Q: The target is a response regulator transcription factor from Bacillota, and the binder is an antibody Fv.

Target sequence: MINILIVEDEKNISELIKINLTDSGYHCICAYDGGAAAEMIDSGSFDLILLDIMLPVINGYELLEYIRPRDIPVICITARAGVEDRVKGLKLGADDYLVKPFEIVELLARVESVLRRNKKSDRFHEIADPRIN

Starting design: VH: QVQLQESGAEVMKPGASVKISCKATGYTFTDYTMEWMKQRPGGGLEYIGEIQPLVGYTYYNEKFKGKATFTADTSSNTAYMQLSSLTSEDSAVYYCAREDQGLDYWGQGTTLTVSS VL: DIELTQSPATLSVTPGDSVSLSCRASQSILILLHWYQQKSHEPPRLLIKYASKLESGIPSRFSGSGSGTDFTLSINSVETEDFGMYFCGQSSSLSETFGGGTKLEIK

In silico complex, binder last:
Amino acid sequence: MINILIVEDEKNISELIKINLTDSGYHCICAYDGGAAAEMIDSGSFDLILLDIMLPVINGYELLEYIRPRDIPVICITARAGVEDRVKGLKLGADDYLVKPFEIVELLARVESVLRRNKKSDRFHEIADPRIN
Amino acid sequence: QVQLQESGAEVMKPGASVKISCKATGYTFTDYTMEWMKQRPGGGLEYIGEIQPLVGYTYYNEKFKGKATFTADTSSNTAYMQLSSLTSEDSAVYYCAREDQGLDYWGQGTTLTVSS
Amino acid sequence: DIELTQSPATLSVTPGDSVSLSCRASQSILILLHWYQQKSHEPPRLLIKYASKLESGIPSRFSGSGSGTDFTLSINSVETEDFGMYFCGQSSSLSETFGGGTKLEIK
Repeated sequence: MINILIVEDEKNISELIKINLTDSGYHCICAYDGGAAAEMIDSGSFDLILLDIMLPVINGYELLEYIRPRDIPVICITARAGVEDRVKGLKLGADDYLVKPFEIVELLARVESVLRRNKKSDRFHEIADPRIN
Repeated sequence: QVQLQESGAEVMKPGASVKISCKATGYTFTDYTMEWMKQRPGGGLEYIGEIQPLVGYTYYNEKFKGKATFTADTSSNTAYMQLSSLTSEDSAVYYCAREDQGLDYWGQGTTLTVSS
Repeated sequence: DIELTQSPATLSVTPGDSVSLSCRASQSILILLHWYQQKSHEPPRLLIKYASKLESGIPSRFSGSGSGTDFTLSINSVETEDFGMYFCGQSSSLSETFGGGTKLEIK
């Protein structure tokens, strides 16, 4: 089972992401601030982190630096679309970047793509039968 | 096979404190948030708050801050709610429930009666 | 807090009737609305999650619809075991709330 940590301070957004990922066969845990996220990363085992850069308390870029040595794929989510923000996230080790507002199908496609690139795609045989293709 | 077993009914005097337990079986306790609800006679449900057992993250409804305190013991897969400074307004049935796309499993309820 | 208003407060029906119960939110909660049934002396039971998803083990005569602020629970051909209280609950905000309930009773 693929375990995803969702780091998002707006519960309604976090819940909508969780619904759609759970429907796709992922298990999700939500953290509503960077401190809780850091503690969950230390205590749990995650295959992917969805990270809102605009977090209260702990800066999302600081959390990204915290995640970097753990070799966990990260998709950054933000309302900021500037090239500088995207470059900063990628230089700090983010695997992909998603700008709010986003379509859920785009989120799902990026999750699948990042997991595939990081050799987590073997779990996707349970979600999509590759023998049919 | 998911089961939430709450502690038994309590009769308490005003000013006392009580600790209600909720023992979880049949699933990985730390993977799910546990929520607590109050139901007074007349049927209305009130959300008290929640605890995520992996790290002990808590959130309290403002109405219950200072009244309710949550803890969790991951070695016994048990969540706890303590109610302090009891009054007759605290007389109710109290539920724990697991959060997983709604409140999918509920404890049987703990009846608390506060009387002098 | 997000207020949930259920109507009617009481619904008297004969087994075999089809009914609809309303839940209205004071602000948009998207689809983050769940329906619960509670029979006398029992805990609530989850029926419908996320406005319209039927919970495993719940009979297909139950269905849910709506989004935003207006939500409906429908029971097609009420059975005797369906009488009891029905609550809606929202998970859109950290401070979750429940509706006041609808009592479904035999006519």

How does this design sit on the target?

A: VL lies along the target's helical stretch from K11 to D23, with salt bridges from VL E96 to target K11 and from VL K53 to target D23. VH E99 pairs with target K18, though it also sits near the like-charged target E15. CDR-H1 meets the strand at target H27, and CDR-H2 covers target Y32, E39, M40 and S43. Numbering is sequential along each chain. All structures and outcomes here are computational estimates, and none has been measured.

Q: Call the best design so far the template. Trial 1 swaps Y to R at position 57 of VH. What happens?

A: The design is far less likely to bind, by the model. The CDR-H2 tyrosine rests against target Y32, and with arginine the complex cannot be placed reliably. A flexible, charged chain may be a poor substitute for that ring.

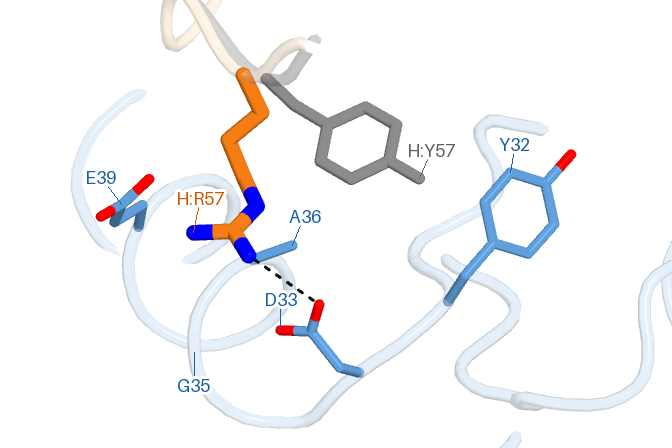
Y to R at VH position 57, with the old side chain gray, the new one orange, and target Y32, D33, G35, A36 and E39 blue. Each close-up shows one of several predicted models, with close polar atoms joined by dashes; a bond that most other predictions lack is treated as absent in the text.

Q: Trial 2 makes two VL swaps, Y to E at position 50 and L to T at position 94. How does it fare?

A: Predicted affinity is much lower. In the template, VL Y50 hydrogen-bonds to target E15 and touches target I19, while VL L94 lies against target K11 and Y32. The variant has no dependable pose. Glutamate may be repelled by nearby target acids, but the two effects cannot be separated.

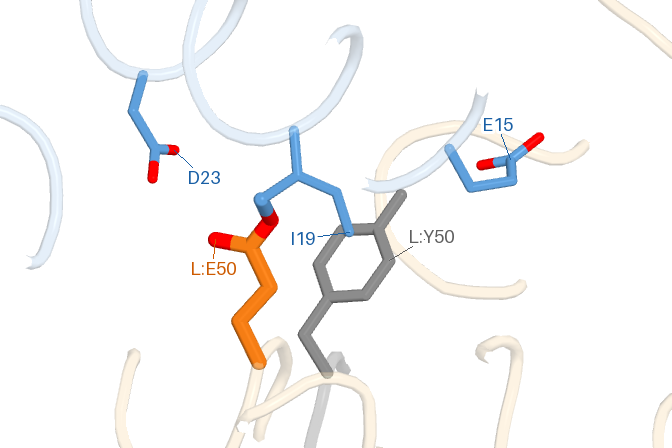
Y to E at VL position 50, with target E15, I19 and D23.

Q: What about trial 3, L to R at position 94 of VL?

A: The modelled interaction gets stronger, and this becomes the template. The CDR-L3 arginine touches target K11 and Y32 just as leucine does, so the contacts do not explain the gain.

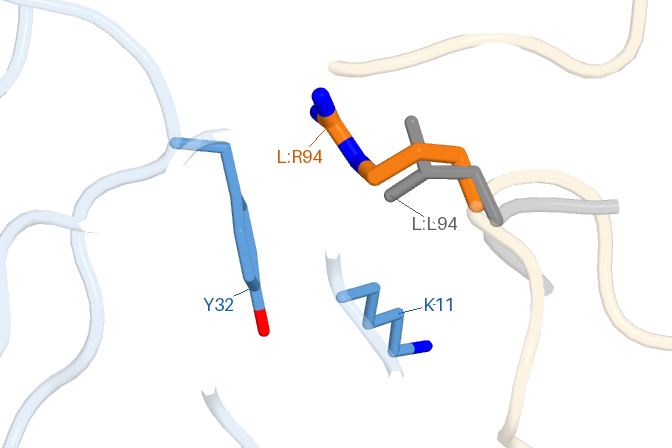
L to R at VL position 94, with target K11 and Y32.

Q: Trial 4 is L to S at position 32 of VL. What follows?

A: It is far inferior by the score. This CDR-L1 leucine sits against target N12 and E15, and serine leaves the docking uncertain. A small polar group probably cannot cover the helix as leucine does.

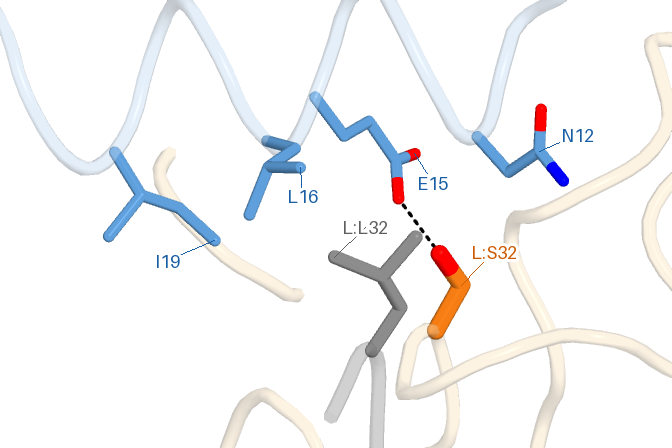
L to S at VL position 32, beside target N12, E15, L16 and I19.

Q: And trial 5, Y to M at position 50 of VL?

A: Predicted affinity falls sharply, and no trustworthy pose emerges. Methionine could offer target I19 a nonpolar surface, but it lacks the ring and the hydroxyl that lets tyrosine bond to target E15. Either or both may matter at this CDR-L2 site.

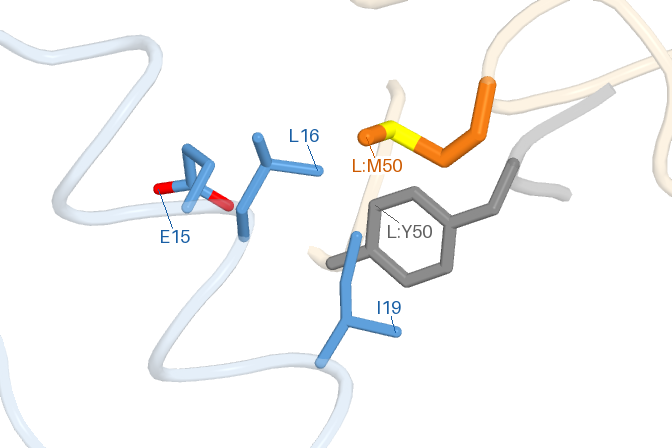
Y to M at VL position 50, with target E15, L16 and I19.

Q: Trial 6 swaps L to D at position 54 of VH. How does it compare?

A: The modelled interaction gets much weaker. The CDR-H2 leucine leans on target S43 and G44, whereas the aspartate variant has no settled placement. Burying a charge there without a partner is plausibly costly.

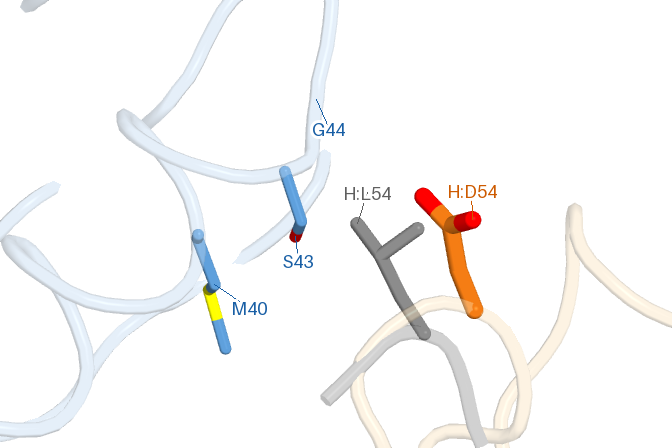
L to D at VH position 54, near target M40, S43 and G44.

Q: Trial 7 combines Y to F at position 57 of VH with L to A at position 32 of VL. What is the result?

A: By the model, binding is far less likely. In the current template, VH Y57 touches target A36, and VL L32 touches target N12 and E15. The variant's contacts cannot be assigned with confidence. Shrinking VL L32 echoes trial 4, but the missing tyrosine hydroxyl could also contribute.

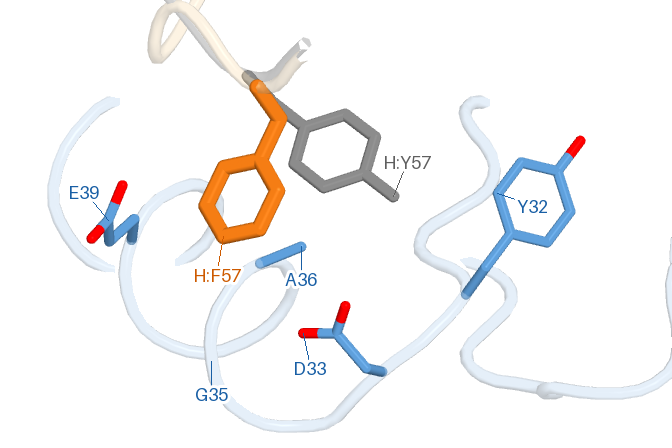
Y to F at VH position 57, with target Y32, D33, G35, A36 and E39.

Q: What does trial 8, S to G at position 93 of VL, do?

A: It lowers predicted affinity. The serine's backbone hydrogen-bonds to target K11, which glycine only grazes. VL S92 also loses its backbone bond to target N12, and VL R94 stops packing on target K11 while their positive charges come close. Glycine's flexibility may let CDR-L3 shift.

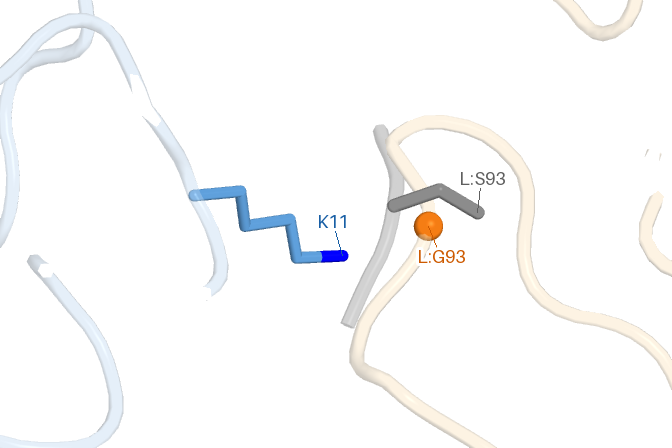
S to G at VL position 93, with target K11.

Q: Trial 9 is S to Y at position 93 of VL. How does that go?

A: This design is far inferior by the score. No reliable pose remains to show the backbone bond to target K11. The ring may be too bulky for this part of the loop.

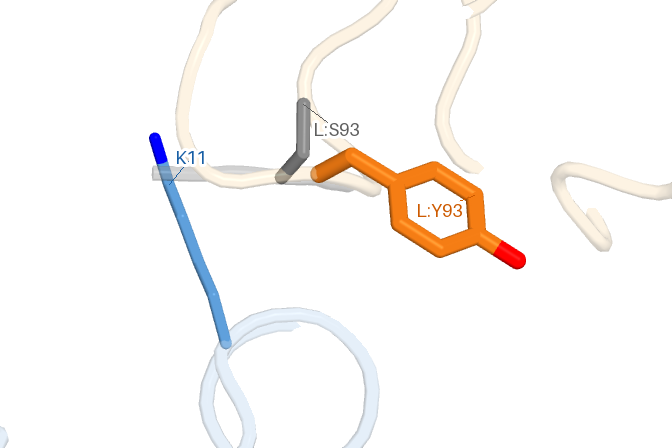
S to Y at VL position 93, beside target K11.

Q: Trial 10 swaps D to Y at position 31 of VH. What changes?

A: Predicted affinity is higher, so VH Y31 joins VL R94 in the template. Aspartate only brushes target H27 and I29. Tyrosine packs against both and against target N3, and adds a backbone hydrogen bond to target H27. Its broad ring seems to cover the strands well enough to outweigh the loss of the bond between VL S92 and target N12.

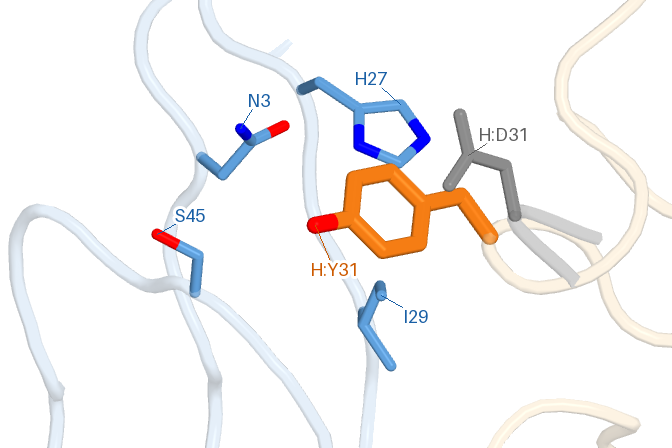
D to Y at VH position 31, with target N3, H27, I29 and S45.

Q: Trial 11 pairs Q to V at position 52 of VH with S to E at position 93 of VL. What comes of it?

A: The modelled interaction gets weaker. Valine keeps glutamine's contact with target M40, but glutamate loses the backbone bond to target K11, and VH Y31 loses contact with target N3. The lost bond recalls trial 8, though neither swap is tested alone.

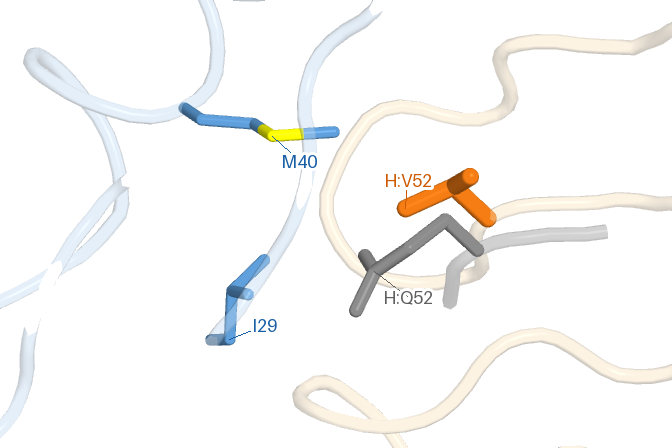
Q to V at VH position 52, with target I29 and M40.

Q: And trial 12, S to H at position 92 of VL?

A: Predicted affinity is about the same, and the template stays. Serine here scarcely reaches target K11 and N12. Histidine packs against target N12, but VH Y31 loses contact with target I29, so the changes may offset each other.

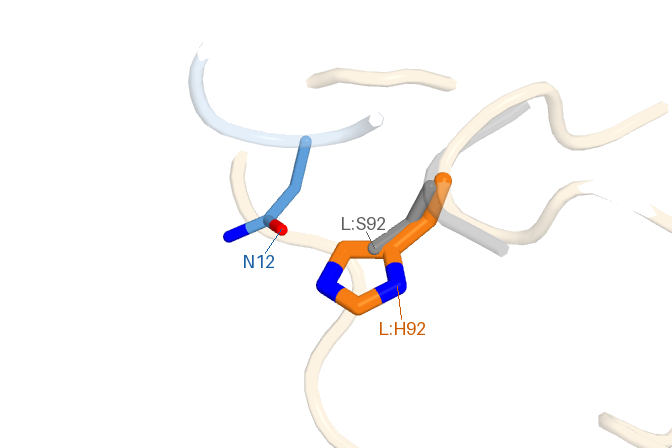
S to H at VL position 92, with target N12.

Q: Trial 13 is R to L at position 94 of VL, restoring the starting residue. What happens?

A: The design is less likely to bind, by the model. Leucine keeps the contacts with target K11 and Y32, while VH Y57 regains target Y32 and VL S92 regains its bond to target N12. These contacts do not account for the drop, but the preference for arginine agrees with trial 3.

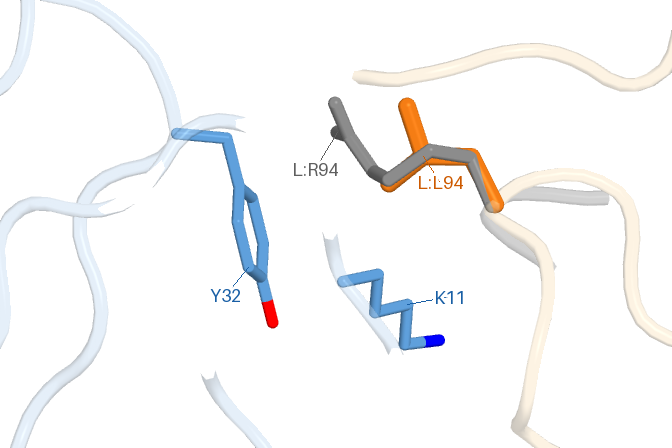
R to L at VL position 94, with target K11 and Y32.

Q: How does trial 14, S to W at position 93 of VL, turn out?

A: Predicted affinity is far lower. The template's backbone bond to target K11 gives way to an uncertain pose. Since glycine and tyrosine also do worse, the loop may need a residue that is small but less flexible than glycine.

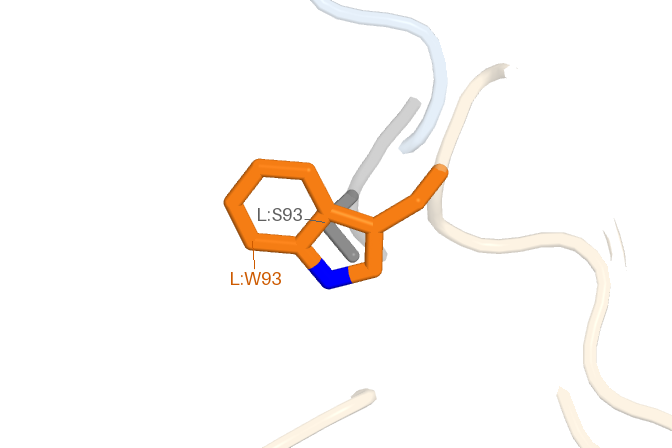
S to W at VL position 93, with no target residue near enough to be drawn.

Q: Trial 15 swaps Q to T at position 101 of VH and I to P at position 31 of VL. How does it compare?

A: It is superior by the score, and both swaps enter the template. In CDR-H3, threonine keeps glutamine's contact with target T22 and adds target I19. In CDR-L1, proline touches target L16 as isoleucine does. VL L32 now reaches target I19 too, and VL Y50 trades its hydrogen bond to target E15 for packing and a bond with target D23. Closer packing around target I19 may explain the gain, but neither swap can take the credit alone.

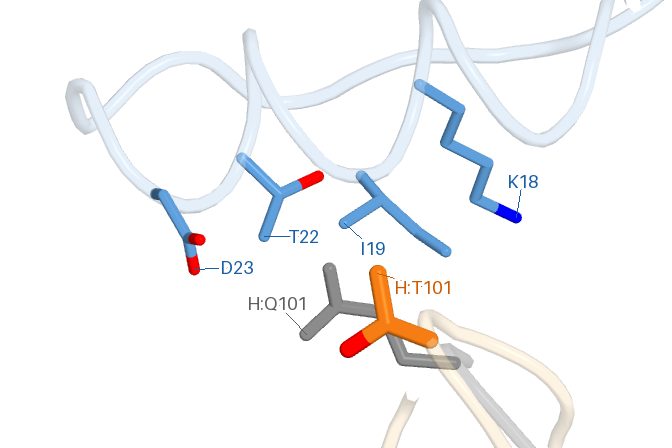
Q to T at VH position 101, with target K18, I19, T22 and D23.

Q: Which design is best overall?

A: The one from trial 15, whose predicted affinity is far higher than the starting design's. It carries VH Y31 and T101 with VL P31 and R94, and its interface is modelled with confidence.

Final design: VH: QVQLQESGAEVMKPGASVKISCKATGYTFTYYTMEWMKQRPGGGLEYIGEIQPLVGYTYYNEKFKGKATFTADTSSNTAYMQLSSLTSEDSAVYYCAREDTGLDYWGQGTTLTVSS VL: DIELTQSPATLSVTPGDSVSLSCRASQSILPLLHWYQQKSHEPPRLLIKYASKLESGIPSRFSGSGSGTDFTLSINSVETEDFGMYFCGQSSSRSETFGGGTKLEIK

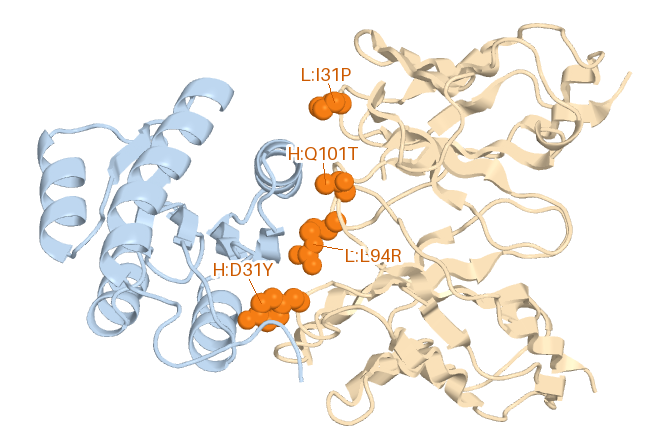
The whole final complex, with the target pale blue, the binder pale orange and the side chains that differ from the start as orange spheres.

Q: What does this target want from a binder?

A: The predictions favor covering target L16, I19 and T22 with close packing, supplied here by VL P31, L32 and Y50 and VH T101. Salt bridges flank that patch, from VL E96, VH E99 and VL K53 to target K11, K18 and D23 respectively. They also favor tyrosine at VH 31 over the target's strands, leucine at VH 54 and tyrosine at VH 57 along the target's A36 to G44 stretch, and arginine over leucine at VL 94. Serine is preferred at VL 93, whose backbone bonds to target K11, while VL 92 accepts serine or histidine.

They argue against shrinking VL L32, giving up the tyrosine at VL 50, putting aspartate at VH 54 or arginine at VH 57, and placing glycine or a large aromatic at VL 93.